# Substitutions in a minibinder against a PTS EIIA type-4 domain-containing protein

The target was a PTS EIIA type-4 domain-containing protein from a Deltaproteobacteria bacterium.

Target sequence: MIGIVLVGHGSLAPAVLRSIEGVLGHSVPGMLAVGAAADDTLESLKERIGAAAASVDEGQGTIILTDMFGDSATNVSIALAREADIQVVTGVNLPILLKVISARHAMDLEALAAFVVAYGRDHIVRAGPGVPIAPGRASKRDA

Starting binder sequence: NERLEIIKKLTLEDALELNKIDIKHGGMGGPKVTEESVKDLSEFLEERFSPEELDKIYKSANPDYDPDDPLSQAAVLSKFEIGILPLLFEVKNQ

Backbone model:
């Protein structure tokens, strides 16, 4: 099973993980959240994310999911990916997180990272009147 | 727990099949719902659940379920993509 580490600012990642487990009514084995604290150095953050990534890796590697590109957590995670079997995906949202939990059972780590990037892009949409829900026919629209 | 009751009737092989359907469509629910994704999920469900069980499943996704309404169909696909599929492997892969 591919391990999952969610990294975010402050309490964001832990709160999102609790929300996912609440929605599922079940814990997600092999998934951890790391909150970047105000007093973290780059070195302490790298150590904490690295330890989480190693603890969830069951021999198929780890996907690290971060909230935004260019922050310390993402830069540290990229550095870790050079040293271990790790893939990094940035700009994650709730759809990506729910998808990775199932999709990790159907593909390897590199394929999973590519799949969830495409999935995330495809699942950010403008919704409302005049926006089709499905090709070929739209019989109702959200206001 | 209605989701666990649905999952109880599925095997690990069923979970793998449902995951293949989902991946084929790049996520079978949400904004990517198509006639093909509706057909693939409907065939999967009809082979595994009775009409009476399917009525319960469909109405749990949308109480006013209408098989001719794309929003009702989209609600069912979203239930399976987001509500069932993530939990299914965590329950069956033990």
């Amino acid at each position: 099973m591919i391990g999952i580490v969610l990294v975010g600012h402050g309490s964001l990642a832990p709160a999102v993980l609790r929300s996912i487990e609440g929605v599922l009514g079940h814990s997600v084995p092999g998934m951890l959240a790391v909150g970047a604290a105000a007093d973290d150095t780059l070195e302490s953050l790298k150590e904490r994310i690295g330890a989480a990534a190693a603890s969830v890796d069951e021999g198929q590697g780890t996907i690290i999911l971060t909230d935004m590109f260019g922050d310390s957590a993402t830069n540290v995670s990229i550095a870790l990916a050079r040293e271990a079997d790790i893939q990094v995906v940035t700009g994650v949202n709730l759809p990506i997180l729910l998808k990775v939990i199932s999709a990790r059972h159907a593909m390897d780590l590199e394929a999973l990272a590519a799949f969830v990037v495409a999935y995330g892009r495809d699942h950010i949409v403008r919704a409302g009147p005049g926006v089709p829900i499905a090709p070929g026919r739209a019989s109702k629209r959200d206001a | 727990n209605e989701r666990l009751e649905i999952i109880k009737k599925l095997t690990l092989e069923d979970a793998l099949e449902l995951n293949k359907i989902d991946i084929k469509h790049g996520g079978m629910g949400g904004p990517k719902v198509t006639e093909e994704s509706v057909k693939d999920l409907s065939e999967f469900l009809e082979e595994r659940f009775s009409p009476e069980e399917l009525d319960k499943i469909y109405k749990s996704a949308n109480p006013d379920y209408d098989p001719d309404d794309p929003l009702s169909q989209a609600a069912v696909l979203s239930k399976f993509e987001i509500g069932i599929l993530p939990l299914l492997f965590e329950v069956k892969n033990q």

All structures and binding outcomes described here were predicted by computer, and none came from an experiment.

1. The starting binder served as the first template, meaning the best design so far, and received V33A+K79F. Its loop residue Val33 rested on target Ala134, while Lys79 in helix 5 had no steady contact. The variant was predicted to bind more tightly and became the template. Ala33 lay against target Pro135 and formed a backbone-to-backbone hydrogen bond with Gly136. A smaller side chain may have let the two loops approach, although a contribution from K79F could not be excluded.

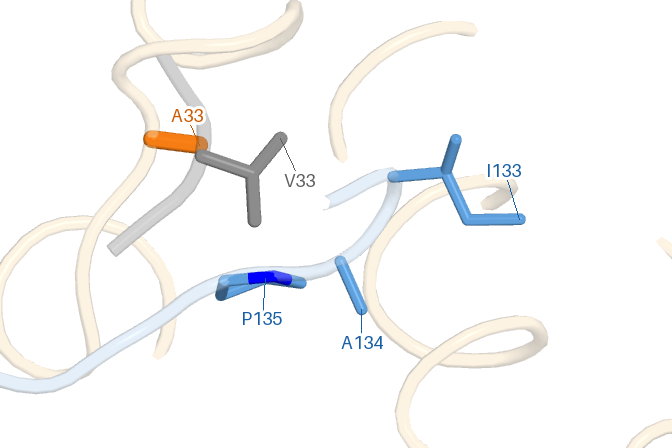
V33A beside target Ile133, Ala134 and Pro135, with the old side chain gray, the new one orange and target residues blue. Each close-up shows one of several predicted models, with close polar atoms joined by dashes; the text goes by what most predictions agree on, which may be fewer bonds.

2. T34P+F89K changed a loop threonine that touched target Ala138 and a helix 5 phenylalanine that lay on target His105. Predicted binding was far weaker, and the template was kept. The variant could not be placed reliably on the target. Proline may have restricted the loop, or lysine may have been a poor replacement for an aromatic ring against histidine.

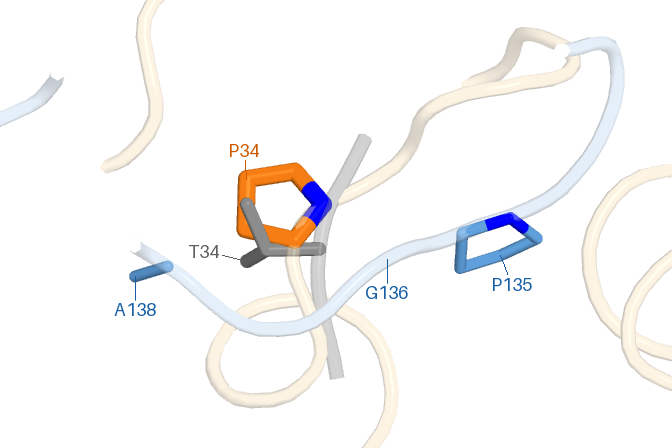
T34P near target Pro135, Gly136 and Ala138, with the variant overlaid on the template's pose.

3. P86V+E90I altered helix 5, where Pro86 sat against target Leu24 and Leu98, and Glu90 touched target His26 and Val28 and formed a salt bridge with Arg104. This variant was predicted to bind far more weakly and was dropped. The binder shifted, neither new residue held a steady contact, and its Glu81 and Leu87 lost their packing against target Lys99 and His26. Either substitution could have unseated the helix.

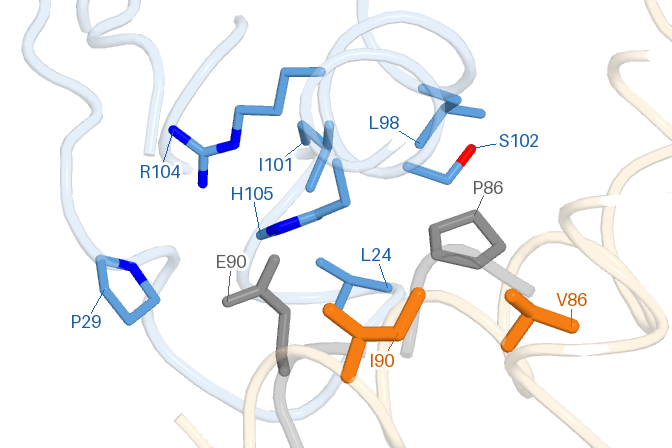
P86V+E90I with target residues including Leu24, Leu98, Ile101 and Arg104.

4. In L12K+N19L+A74S, Asn19 of helix 2 had been hydrogen-bonded to the backbone of target Ser102. Binder Leu12 had no steady partner, and Ala74 in helix 5 only grazed target residues 133 to 135. The variant was predicted to bind more weakly, so the template stood. Leu19 met target Ser102, Ala103 and Ala106, but the pose moved and binder Glu90 lost its salt bridge. The added nonpolar contact may not have made up for a hydrogen bond that helped position the binder.

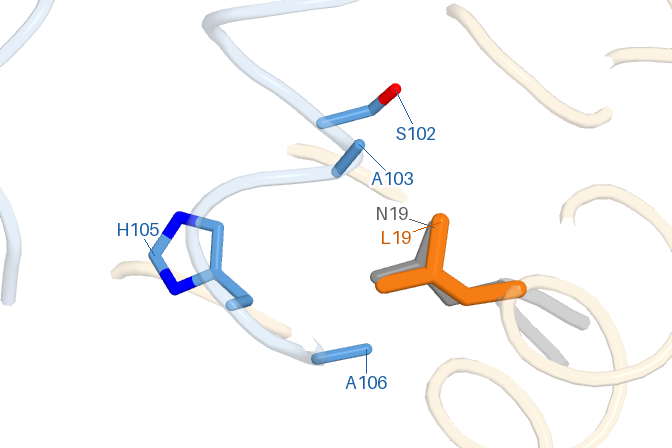
N19L beside target Ser102, Ala103, His105 and Ala106.

5. E90I was then made alone, replacing the helix 5 glutamate that touched target His26 and Val28 and paired with Arg104. Tighter binding was predicted, and this became the template. Ile90 kept target His26 and Val28 and added Pro29 and Ile101, suggesting that this largely nonpolar patch valued a branched hydrocarbon above a salt bridge. The comparison also pointed to P86V as the damaging part of variant 3.

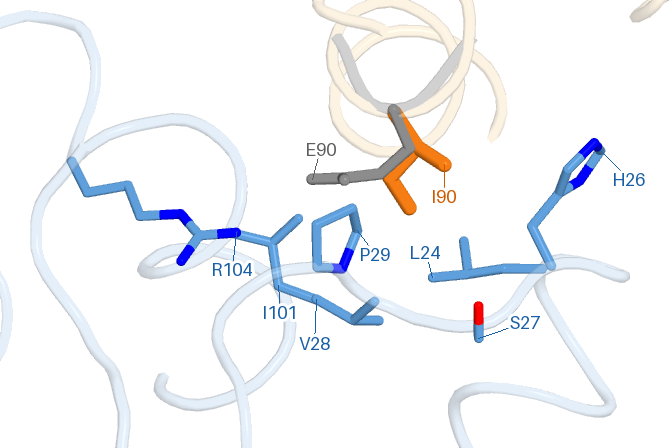
E90I among target residues including His26, Val28, Pro29, Ile101 and Arg104.

6. L4K+I82N+L87F involved Leu4 in helix 1, which had no steady contact, and two helix 5 residues: Ile82 brushed target Leu98, and Leu87 rested on target His26. The variant was predicted to bind more tightly, and all three substitutions entered the template. Phe87 reached target Ile20, Val23, Leu24 and Leu98, while Lys4 met target Leu24 and Asn82 met target Leu98. Binder Gln94 also gained a hydrogen bond to the backbone of target Ser27. An aromatic ring covering a hydrophobic patch was a plausible explanation, though its effect was not isolated.

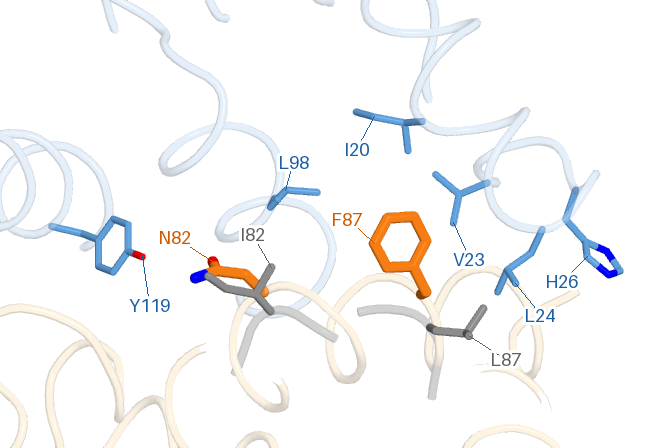
I82N+L87F with target residues including Ile20, Val23, Leu24, His26 and Leu98.

7. N19S+L71Q+I90A replaced the asparagine bonded to target Ser102, a helix 5 leucine on target Ile133, and the isoleucine against target His26, Val28 and Ile101. Much weaker binding was predicted, and the variant was set aside. Gln71 still touched target Ile133, but Ser19 made only glancing contact, and Ala90 exchanged the isoleucine's partners for target Leu24. The side chains at 19 and 90 were probably too short to reach as before.

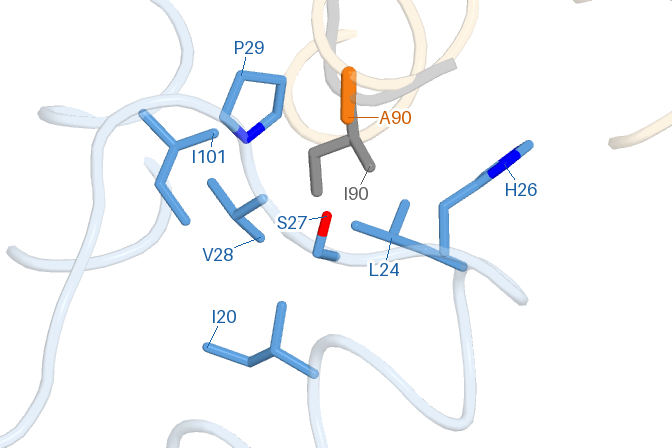
I90A with target residues including Leu24, His26, Val28 and Ile101.

8. G27M+N93T changed two lightly engaged loop residues, Gly27 near target Lys99 and Tyr119, and Asn93 near target Met1, Pro29 and His105. The pair was predicted to bind more weakly and was not retained. Met27 settled on target Asp122 and His123, while binder Pro31 lost His123 and Thr93 remained marginal. Methionine may have displaced an existing contact in making its own.

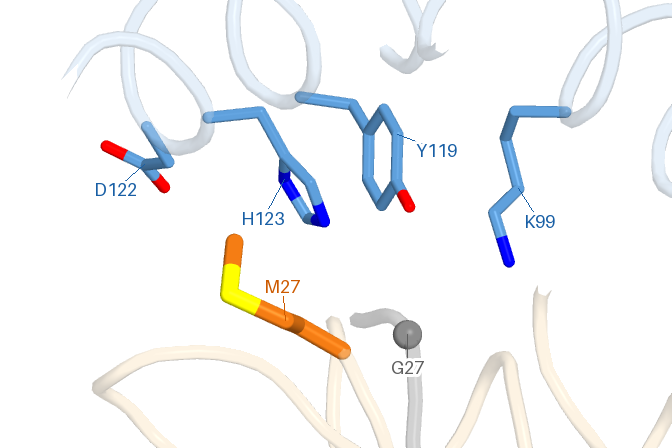
G27M near target Lys99, Tyr119, Asp122 and His123.

9. D22I+A33G removed a helix 2 aspartate that formed a salt bridge with target Lys99 and the loop alanine on target Pro135. The variant was expected to bind far more weakly than the template, which stayed. Both new residues only skimmed the target, and binder Ile23 and Pro31 lost target Phe115 and His123, respectively. Isoleucine could not pair with lysine's charge, and glycine may have loosened the loop.

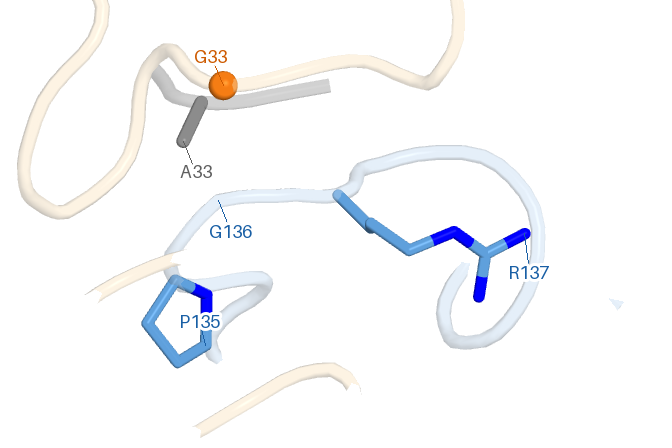
A33G beside target Pro135, Gly136 and Arg137.

10. I23W+E35T changed Ile23 in helix 2, nestled among target Ala103, Met107 and Phe115, and Glu35 in helix 3, which grazed target Gly136 and Arg137. Predicted binding weakened greatly, and neither substitution was kept. No dependable pose emerged. Tryptophan may have been too bulky for the space isoleucine occupied, but there were no contacts to confirm this.

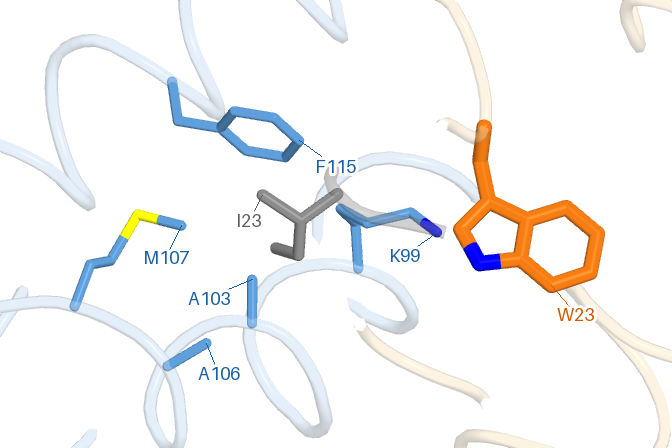
I23W overlaid on the template's pose, with target Lys99, Ala103, Ala106, Met107 and Phe115.

11. K32A+E81R+F87L affected two salt bridges: loop residue Lys32 paired with target Asp122, and Glu81 in helix 5 paired with target Lys99 while hydrogen-bonding to Tyr119. Phe87 covered the patch around target Leu24. The variant was predicted to bind far more weakly and was discarded. Both bridges vanished, although Arg81 still bonded to target Tyr119, and Leu87 reached only target Leu24 and His26. Lost charge pairing, repulsion from target Lys99 and reduced hydrophobic coverage could all have contributed.

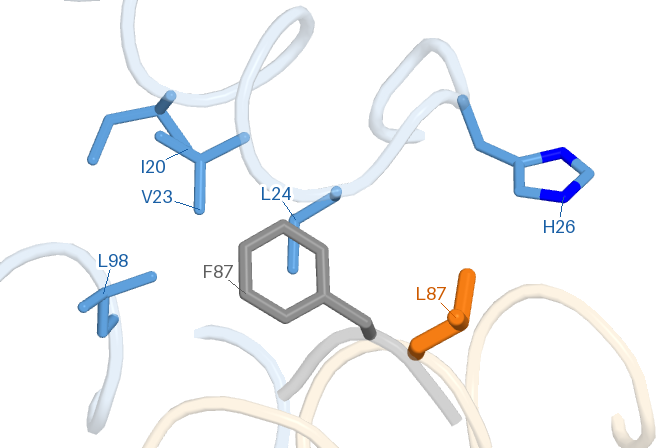
F87L with target Ile20, Val23, Leu24, His26 and Leu98.

12. E35R+E81F+P86R replaced the binder's peripheral Glu35, its Glu81 on target Lys99 and Tyr119, and its Pro86, now against target Leu98 and Ile101. Binding was computed to be far weaker, leaving the template in place. The binder's position was uncertain. Phenylalanine could not preserve the salt bridge, and arginine at 86 would probably have pushed a large, charged group against nonpolar side chains.

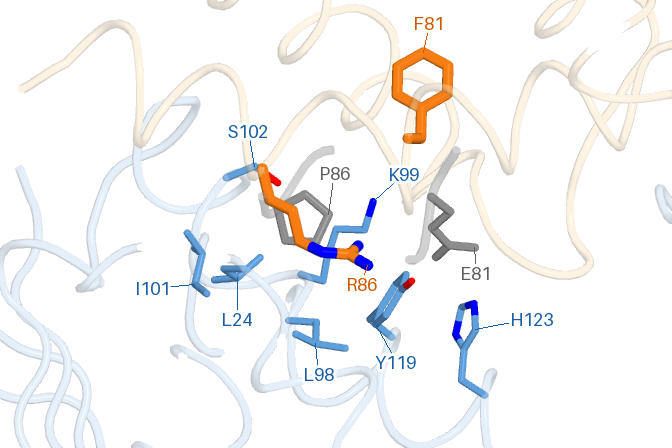
E81F+P86R with target residues including Leu98, Lys99, Ile101 and Tyr119.

13. P86W changed only the helix 5 proline lying on target Leu98 and Ile101. It was predicted to bind far more weakly and was not adopted. The pose shifted, leaving Trp86 just brushing target Val23 and Leu24, while binder Leu85 took over the proline's partners. The original arrangement apparently had no room for so large a ring.

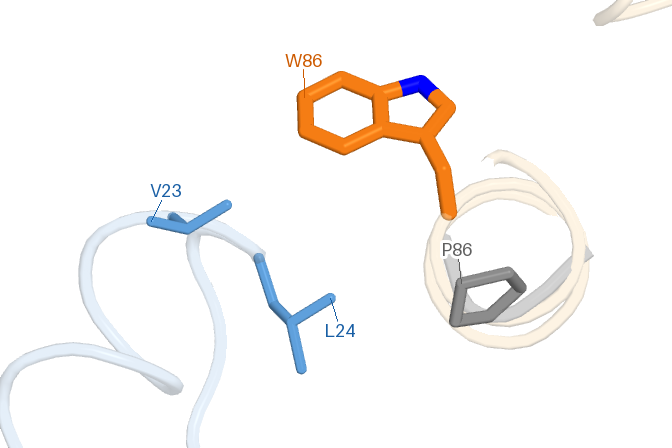
P86W near target Val23 and Leu24, with the template overlaid on the variant's pose.

14. R3E+P86Y replaced the same proline on target Leu98 and Ile101, together with Arg3 in helix 1, which touched target Val23. The prediction was again much weaker binding, and the template remained. The binder moved, neither new residue found a steady partner, and its Phe87 lost target Val23 and Leu24. Charge reversal at 3 may have contributed, but shifts with valine, tryptophan and tyrosine at 86 suggested a need for proline's compact shape or backbone geometry.

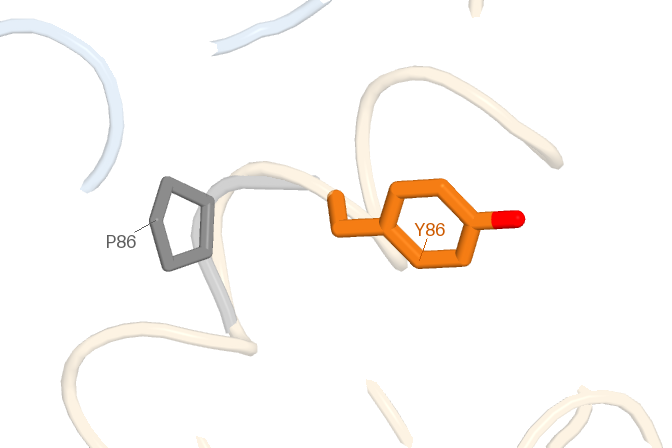
P86Y with the template overlaid on the variant's pose and no target residue near enough to draw.

15. S42D introduced a negative charge at a helix 3 serine with no steady target contact. Predicted binding was essentially unchanged, and the template kept its serine. Asp42 did not engage the target either, which probably explained why the charge mattered so little.

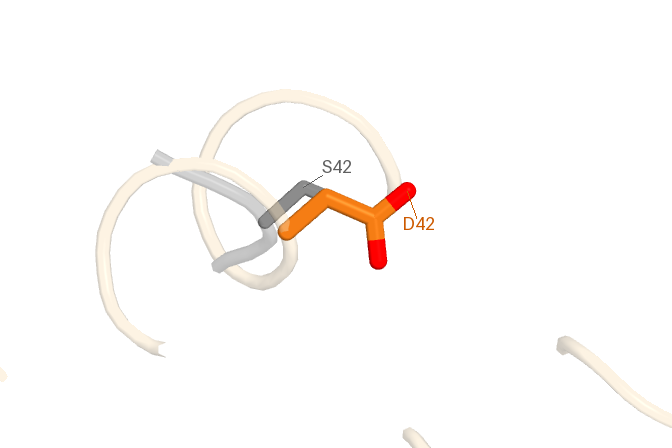
S42D, with no target residue within drawing range.

16. T34R+L85T+N93V changed Leu85 in helix 5, which rested on target Ser102, and two loop residues with faint contacts, Thr34 to target Pro135 and Asn93 to target Met1, Pro29 and His105. The variant was predicted to bind far more weakly and was dropped. It had no reliable bound arrangement. Threonine, shorter than leucine and less suited to a helix, may have disturbed position 85, but the loop substitutions could not be cleared.

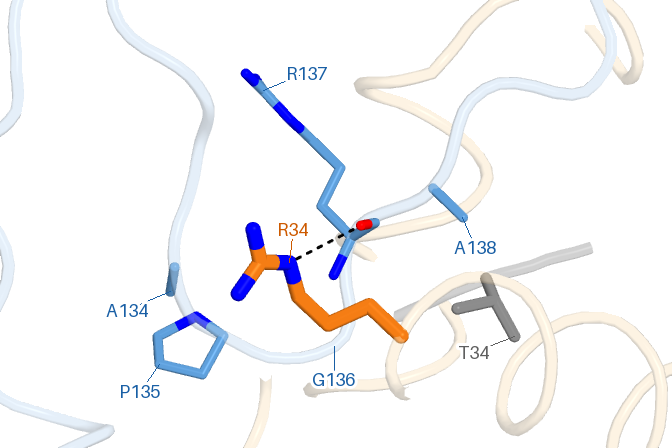
T34R beside the target segment from Ala134 to Ala138.

17. I23Q+K32V+T34N replaced the isoleucine on target Ala103, Met107 and Phe115, the lysine paired with target Asp122, and the threonine near target Pro135. Far weaker binding was predicted, so the template held. This complex could not be modelled with confidence either. A polar amide in a hydrophobic site and the removal of a salt-bridging charge were both plausible causes.

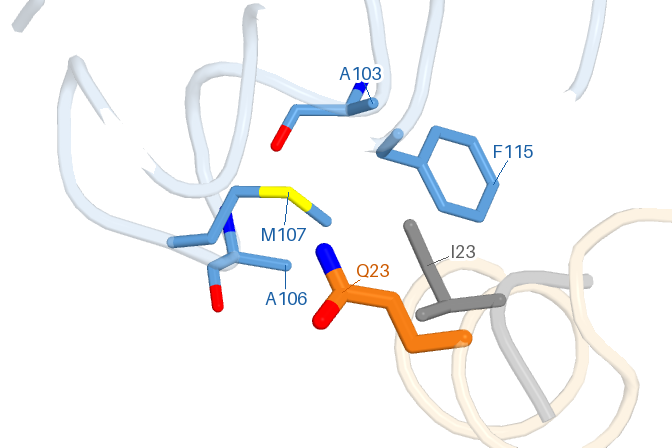
I23Q overlaid on the template's pose, with target Ala103, Ala106, Met107 and Phe115.

18. L85F enlarged the helix 5 residue resting on target Ser102. This single substitution was predicted to make the binder bind far more weakly and was not kept. Phe85 still touched target Ser102, but binder Asn19 lost its packing there, as did Arg3 and Lys4 on target Val23 and Leu24. Other contacts formed, including binder Ile90 with target Pro29, so the contacts did not fully explain the size of the effect. The rigid ring may have crowded a close fit.

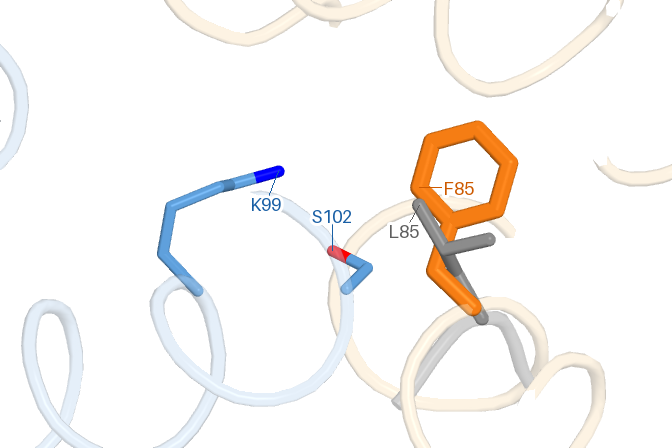
L85F beside target Lys99 and Ser102.

The best design was variant 6, which carried L4K+V33A+K79F+I82N+L87F+E90I. It was predicted to bind far more tightly than the starting binder, with a confidently modelled interface.

Final binder sequence: NERKEIIKKLTLEDALELNKIDIKHGGMGGPKATEESVKDLSEFLEERFSPEELDKIYKSANPDYDPDDPLSQAAVLSFFENGILPFLFIVKNQ

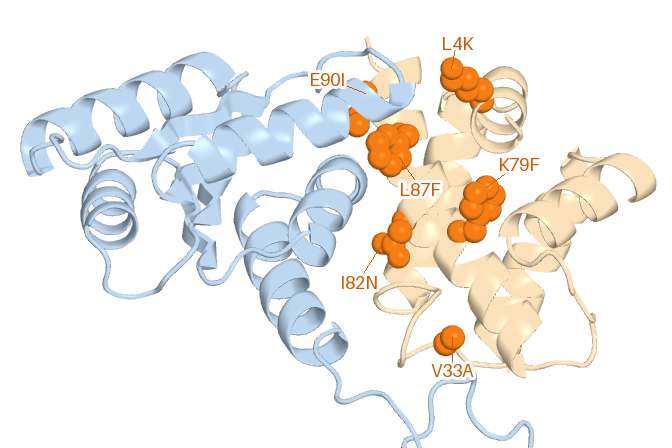
The whole final complex, with the target pale blue, the binder pale orange and side chains that differ from the start as orange spheres.

Overall, the predictions favored a closely fitted hydrophobic face on binder helix 5. This meant an aromatic ring at 87 against target Ile20, Val23, Leu24 and Leu98, isoleucine at 90 against target His26, Val28 and Ile101, proline at 86 against target Leu98 and Ile101, and leucine at 85 on target Ser102. Single substitutions supported the choices at 85, 86 and 90, while the other preferences were inferred from combined changes.

Around that face, the favored design kept acidic residues at 22 and 81 for target Lys99, lysine at 32 for target Asp122, and asparagine at 19 for the backbone of target Ser102. It also had a medium-sized hydrophobic residue at 23 for target Met107 and Phe115, phenylalanine at 89 for target His105, and alanine at 33 for target Pro135. The predictions argued against replacing binder Pro86, adding bulk at 85 or 23, making 23 polar, or removing the charges facing target Lys99 and Asp122. The salt bridge to target Arg104, by contrast, was worth trading for nonpolar packing.